# Mutating a minibinder against a Sutterellaceae aldo/keto reductase

Target, an aldo/keto reductase from Sutterellaceae: MDLYYQHRADPNVPAEEVAGTVKALIAEGKVRAFGLSEVSADYIRRAHAVLPITAVQNEYHLMWRRPEQTIFPTLKELGIGFVAYSPLNRGYLSGSMNADTRFSKQNDNRSTLPRFTPQALALNYPIIQLLKRFADAHGITVAQTHLAWILHKAPNIVPIPGTTKENHMTEDFRAAKVRIDPADWDTLEREAGEIQIYGDRYSGVEKAQAG

Starting minibinder: SRIDELLEILKQVVKTLFKDDEERAEEILEEVKEDADDEEQLIRFAWILIIYFFKKNNSNFFFFNDDDDDDDDDSSSSSFFMYLFQQPFQFFRQ

All structures and outcomes here are computed predictions about the binding interface, not measurements.

## F18A+F64L+F89Y

What happens when three binder phenylalanines change together? Phe18 rests on the target's Glu166 and Met169, Phe64 on its Tyr5 and Gln57, and Phe89 on a patch including its Thr54 and Ile80.

Predicted affinity falls, and no reliable pose emerges. Losing aromatic packing may contribute, but no single mutation can be blamed. The starting design remains the reference, the best design so far.

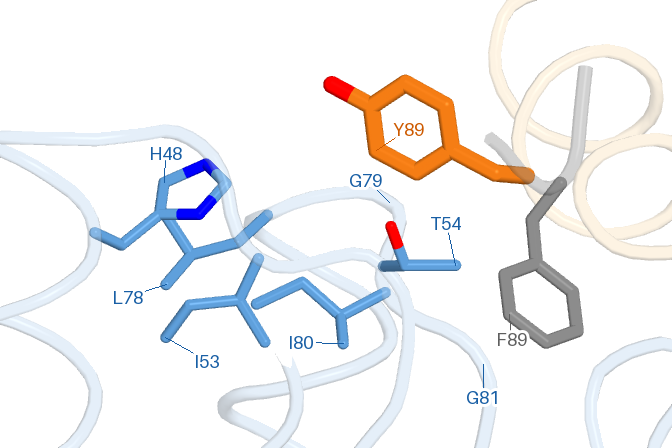
F89Y, with the old side chain gray, the new one orange, and target residues including Thr54 and Ile80 blue. In every panel, a dashed line is a polar contact in that particular model; the text counts only contacts that most of the models share.

## R44P+F54H

How does the binder's third helix respond to proline and histidine? Arg44 only grazes target Leu151 and Ala176, and Phe54 has no lasting target contact.

The pair is expected to hurt, and the binder's placement becomes uncertain. Proline cannot donate a backbone hydrogen bond, so it may distort the helix.

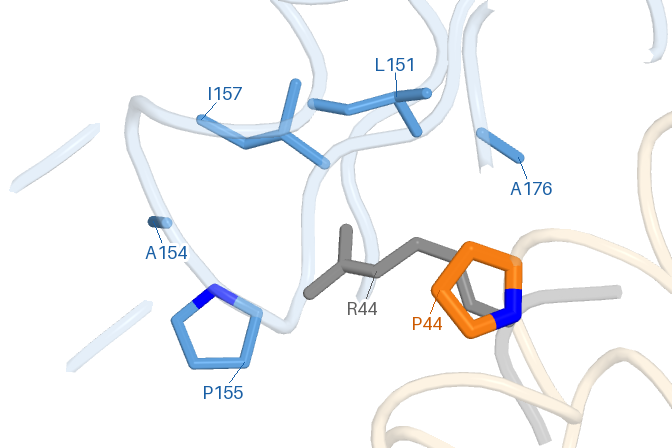
R44P near target Leu151, Pro155 and Ala176.

## E31R+F89Y+Q94L

What does a charge reversal do alongside two loop mutations? Binder Glu31 forms a salt bridge with target Arg174, Phe89 lies against target Thr54 and Ile80, and Gln94 has no regular partner.

This variant underperforms in silico, with no dependable pose. Repulsion between the new arginine and target Arg174 is one possible cause.

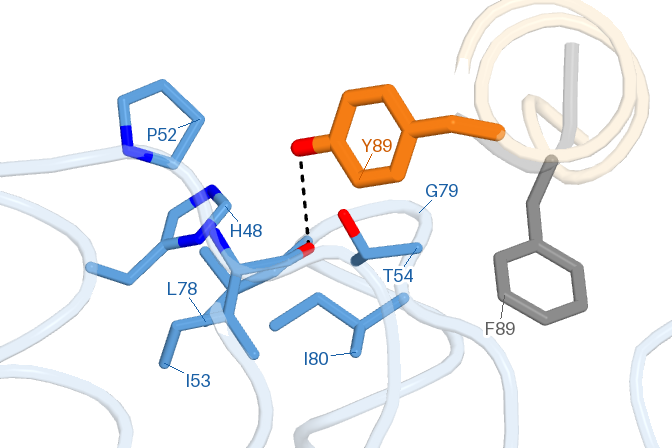
F89Y near target Ile53, Thr54 and Ile80.

## F63L+F92I

Can aliphatic side chains stand in for two loop rings? Binder Phe63 touches target His7, and Phe92 touches target Pro155 and Asn156.

Predicted affinity is essentially unchanged, so the reference stays. Leu63 still meets the target's His7 and Ile92 its Asn156, suggesting that neither ring is essential.

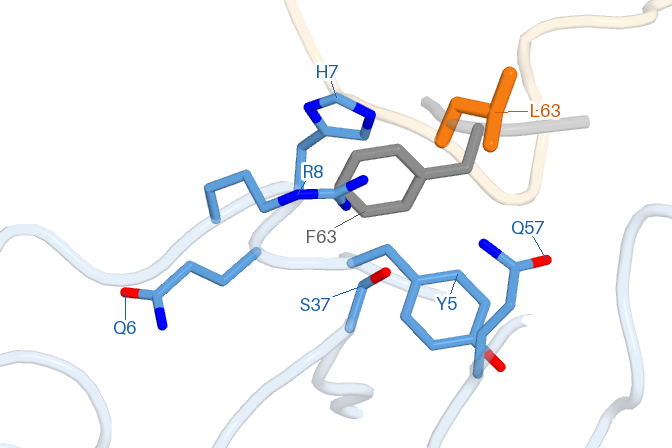
F63L near target Tyr5, His7 and Gln57.

## D21T+N60E

What if one binder loop loses an acid and another gains one? Asp21 sits near the similarly charged target Glu166, while Asn60 brushes target Asp2 and Leu3.

The result is expected to be a weaker binder, and its pose is unresolved. Any relief near target Glu166 might be outweighed by new repulsion near target Asp2, though no contacts confirm this.

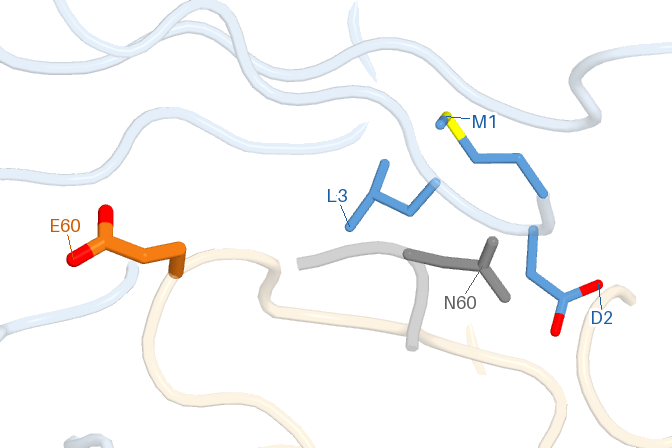
N60E, overlaid on the earlier pose, near target Met1, Asp2 and Leu3.

## W47R+K55M+F63L

What comes of pairing F63L with two mutations in the third helix? Binder Trp47 leans on target Val158. Lys55 lies along target Ile160 and Gly162 and hydrogen-bonds to the backbone of target Pro161, while Phe63 meets target His7.

Predicted affinity rises sharply, and this becomes the reference. In a shifted pose, Arg47 hydrogen-bonds to the target backbone at Leu151, Ala154, Pro155 and Ile157. Met55 contacts target Pro161 and Thr164, Leu63 finds target Tyr4, and binder Arg44 gains a bond to the backbone of target Ala176.

Arginine carries several hydrogen-bond donors, which probably suit the carbonyls left available where a target helix turns into a loop. Still, this step cannot separate its contribution from the others.

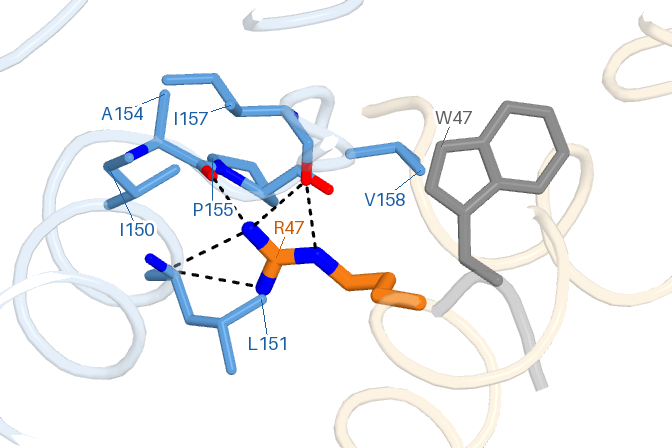
W47R near target Leu151, Ala154, Pro155 and Ile157, with the old binder overlaid on the new pose.

## D67S+M82L

Do two peripheral loop positions matter? Binder Asp67 has no consistent target contact, and Met82 just reaches target Leu3.

Computed binding holds level, and neither mutation is kept. The pose moves, bringing Ser67 to target Arg110 and binder Phe61 to target Leu3 and Tyr5, while Leu82 has no steady partner. These loop contacts seem to add little.

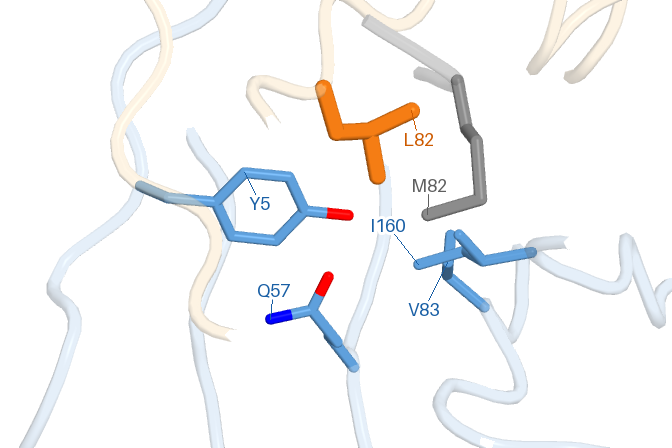
M82L near target Tyr5, Val83 and Ile160, with the old binder overlaid on the new pose.

## R24F+F45N+D68N

What if one binder helix gains a ring and another loses one? Arg24 hydrogen-bonds to target Thr170, Phe45 covers target Phe173, Ala176 and Lys177, and Asp68 has no stable contact.

The combination is predicted to destabilize the complex severely. The binder shifts, with Phe24 against target Met169 and Thr170 but lacking the hydrogen bond, and Asn45 touching only target Phe173. A small polar amide is probably a poor cover for this largely hydrophobic patch.

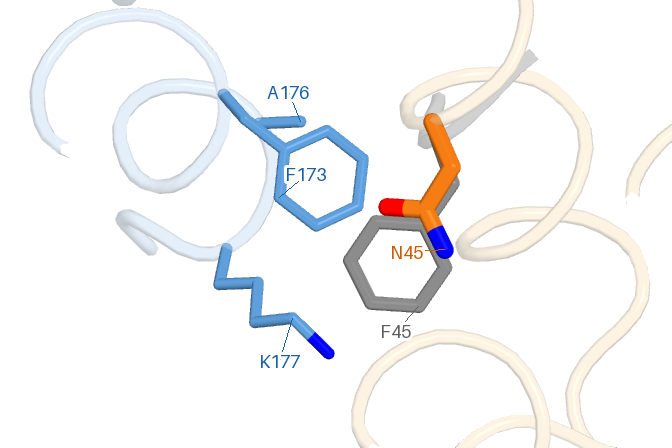
F45N near target Phe173, Ala176 and Lys177.

## E31K+R44K+N60S

How do two lysines and a serine fare? Binder Glu31 forms salt bridges with target Arg174 and Lys177. Arg44 bonds to the target backbone at Ala176 and Val178, and Asn60 skims target Met1 and Asp2.

Predicted affinity falls steeply. Lys31 touches target Phe173 and Lys177 without either bridge, Lys44 only grazes target Ala176, and Ser60 loses contact. Likely costs are the reversed charge and lysine's inability to reproduce arginine's spread of hydrogen bonds.

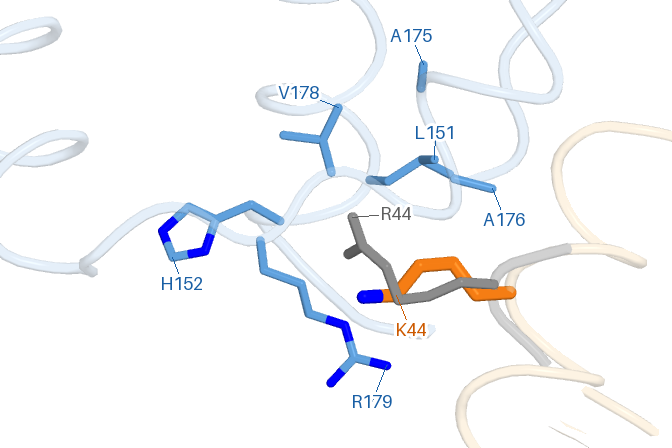
R44K near target Ala176, Val178 and Arg179.

## L63F+F64W

Does more aromatic bulk in the loop make a difference? Binder Leu63 contacts target Tyr4, and Phe64 contacts target His7.

The variant performs about the same in silico and is set aside. Phe63 reaches target Tyr5, Gln57, Val83 and Ile160, and Trp64 meets target His7 and Tyr85. Since restoring Phe63 changes so little here, the earlier gain probably came from W47R, K55M or both.

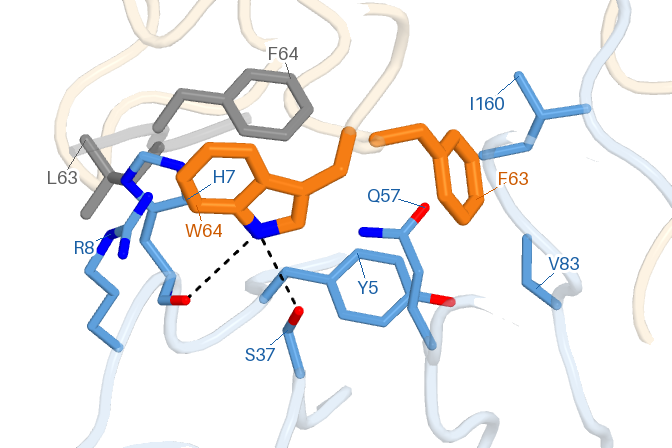
L63F+F64W near target Tyr5, His7 and Gln57, with the old binder overlaid on the new pose.

## L17R+N65F+Y83P

What follows from a new charge in the first helix plus two loop mutations? Binder Leu17 sits against target Met169, while Asn65 and Tyr83 have no lasting contacts.

This set is expected to hurt badly. Arg17 still touches target Met169 and the loop positions stay unengaged, but the pose shifts. Binder Ile48 leaves target Asp172, and binder Tyr52 and Met55 leave target Thr164. A charge at a hydrophobic position may disturb how the helices sit.

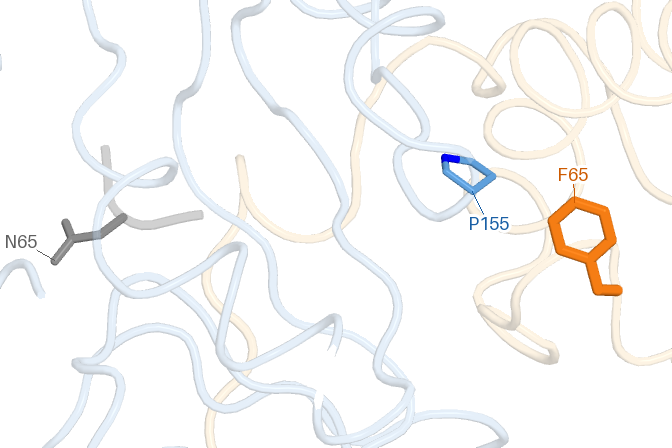
N65F near target Pro155, with the old binder overlaid on the new pose.

## R44W+F92M

Can tryptophan serve at binder position 44, with methionine at 92? Arg44 contacts target Leu151 and bonds to the backbone of target Ala176 and Val178. Phe92 rests on target Pro155.

The variant is expected to be a much weaker binder and cannot be placed with confidence. A rigid indole probably cannot replace arginine's reach and hydrogen bonding.

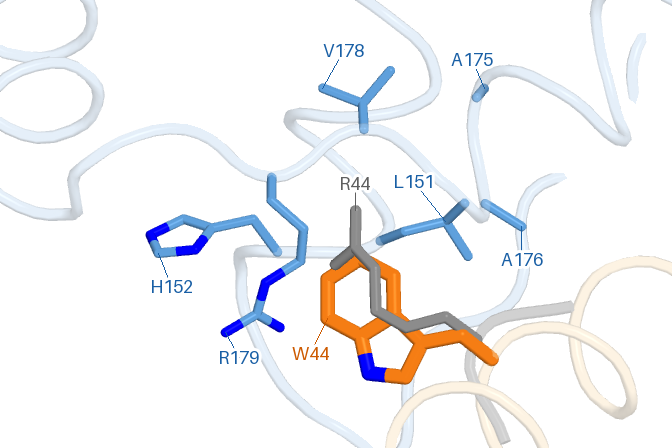
R44W near target Leu151, Ala176 and Val178.

## R44H+I50V

What about histidine there, together with a smaller residue at 50? Binder Arg44 holds the target backbone at Ala176 and Val178, while Ile50 lightly touches target Val158.

The design underperforms heavily in silico. His44 merely brushes target Leu151 and Ala176, while Val50 keeps the faint contact that isoleucine had. The missing backbone bonds are the likelier cause, as with lysine.

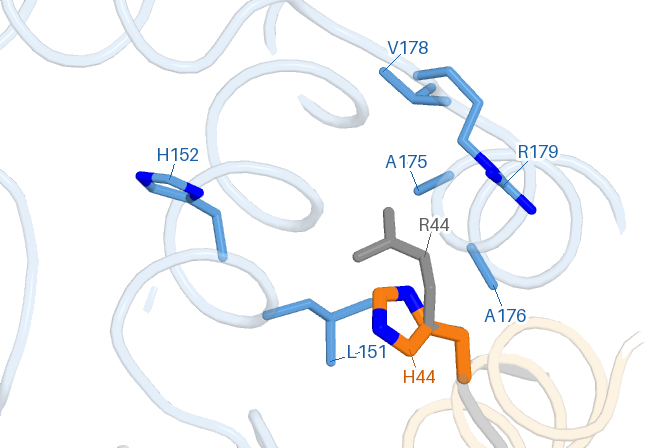
R44H near target Leu151, Ala176 and Val178.

## I51M+S79D

What does an unbranched side chain do at binder position 51, alongside a new loop acid? Ile51 lies on target Val158, Ile160 and Pro161, and Ser79 has no steady partner.

The pair is predicted to stabilize the complex and becomes the reference. The pose adjusts, and Met51 keeps those contacts while adding target Pro159, although binder Met55 loses target Thr164. Asp79 remains unengaged, so the likelier explanation is that flexible methionine follows this target strand more closely.

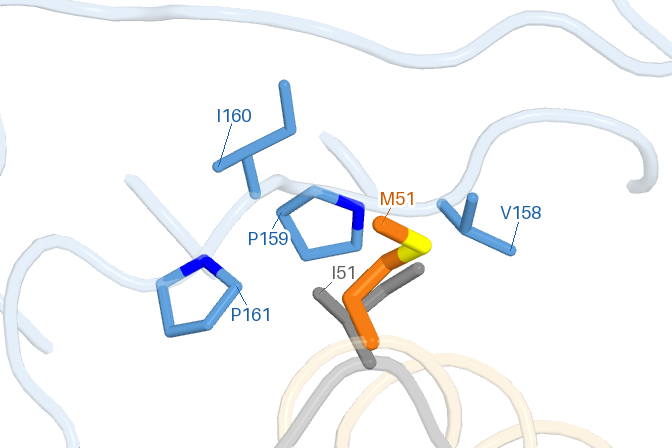
I51M near target Val158, Pro159, Ile160 and Pro161.

## R24K+Q41E+D66Y

How does the interface take a reshuffling of polar residues? Binder Arg24 hydrogen-bonds to target Thr170 and Gln41 to the backbone of target Ala176. Asp66 has no regular contact.

Predicted affinity falls. Glu41 gains a salt bridge with target Arg179 and Tyr66 touches target Thr163, but both hydrogen bonds disappear, and Lys24 sits near the positive target Arg174. The new bridge apparently does not repay those costs.

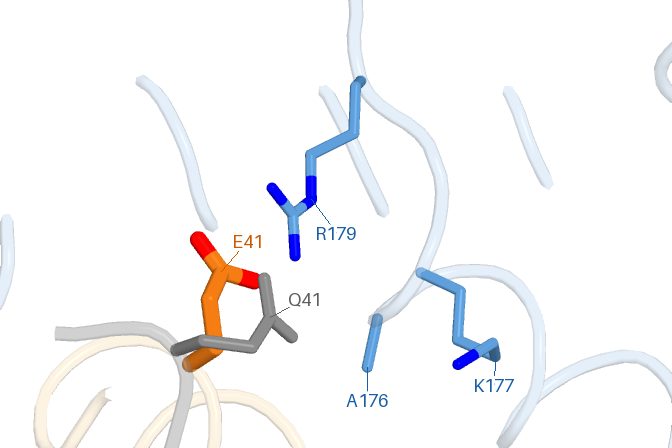
Q41E near target Ala176, Lys177 and Arg179.

## L49T+M82L

What happens with threonine at binder position 49 and leucine at 82? Leu49 presses against target Phe173, and Met82 skims target Leu3.

These mutations are expected to hurt. Thr49 still meets target Phe173, but binder Glu31 loses that ring and its salt bridge to target Lys177. Leu82 has no steady contact. Because M82L was tolerated alongside D67S, the smaller, more polar threonine is the main suspect.

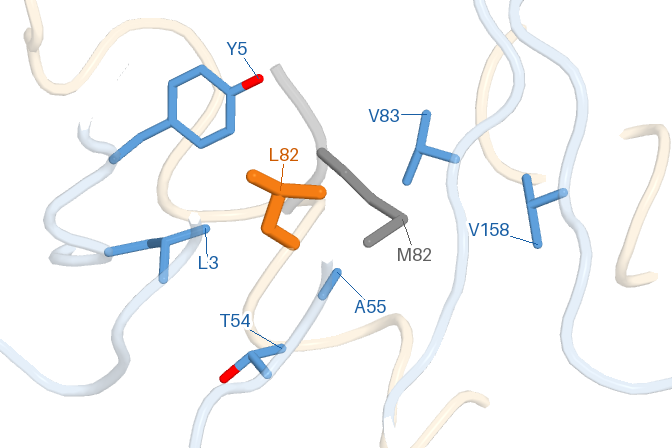
M82L near target Leu3, Tyr5 and Val83.

## E27K+I48G

What results from reversing one charge and removing a side chain? Binder Glu27 forms a salt bridge with target Arg174, and Ile48 nestles among target Leu147, Leu151, Asp172 and Ala176.

The change is predicted to destabilize the complex. Lys27 has no stable partner, Gly48 scarcely reaches target Phe173 and Ala176, and binder Leu17 and Phe18 slip off target Met169. The lost bridge, lost packing and glycine's poor fit in helices could all contribute.

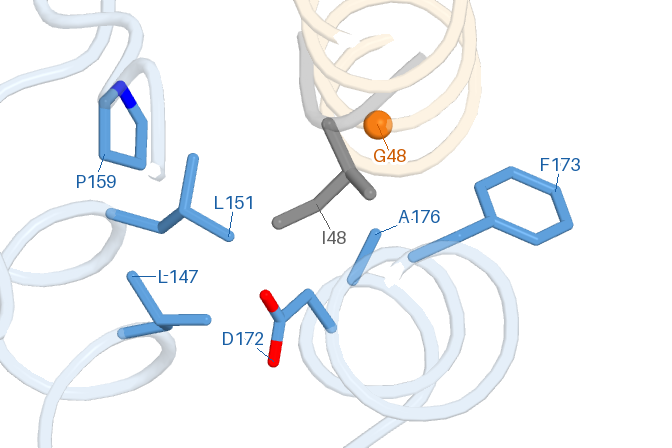
I48G near target Leu147, Leu151, Phe173 and Ala176.

## F62N+F85M

Do binder Phe62 and Phe85 matter? Both sit in the long loop, and neither touches the target consistently in the reference.

Predicted affinity hardly moves, and the reference stands. Asn62 stays unengaged, while Met85 only grazes target Thr54, Ala55 and Val83, so these rings appear dispensable.

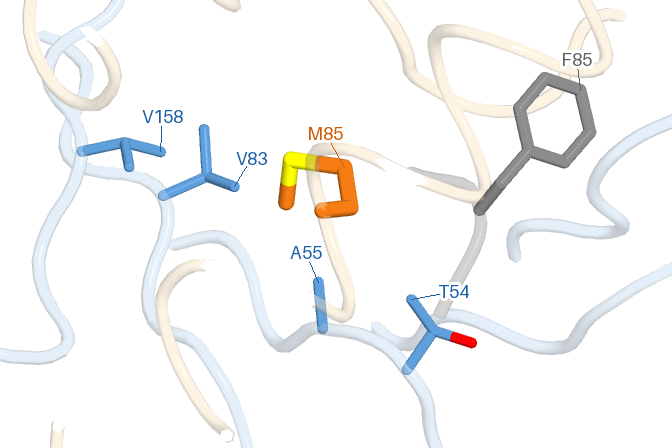
F85M near target Thr54, Ala55 and Val83, with the old binder overlaid on the new pose.

## W47R+I51M+K55M+F63L+S79D

The best design carries these mutations, far outperforms the start in silico, and has a confidently predicted interface.

Final sequence: SRIDELLEILKQVVKTLFKDDEERAEEILEEVKEDADDEEQLIRFARILIMYFFMKNNSNFFLFNDDDDDDDDDSSSSDFFMYLFQQPFQFFRQ

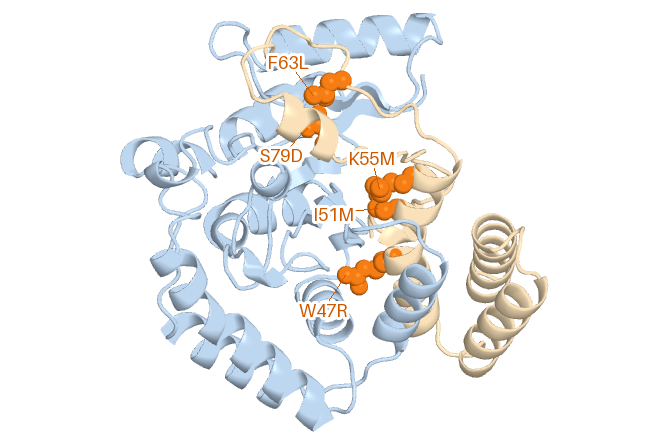
The final complex, with the target pale blue, the binder pale orange, and side chains that differ from the start as orange spheres.

## What this target wants from a binder

The predictions favor an interface built around the binder's third helix, though every step combines mutations, so individual roles are inferred. Arginine suits positions 44 and 47, where it bonds to the target backbone at the ends of two helices. Methionine suits positions 51 and 55, along the target's Val158 to Pro161.

They also favor keeping substantial hydrophobic side chains: binder Phe45 and Leu49 against target Phe173, Ile48 against target Leu147 and Leu151, and Leu17 and Phe18 against target Met169. Binder Glu27 and Glu31 complement the target's positive Arg174 and Lys177, while binder Arg24, Gln41 and Tyr52 supply further hydrogen bonds.

The predictions argue against positive charges at binder positions 17, 27 and 31, replacing Arg44, and making the hydrophobic contacts smaller or more polar. Extra contacts from the long C-terminal loop bring no clear predicted gain, so the helical face is the part to preserve.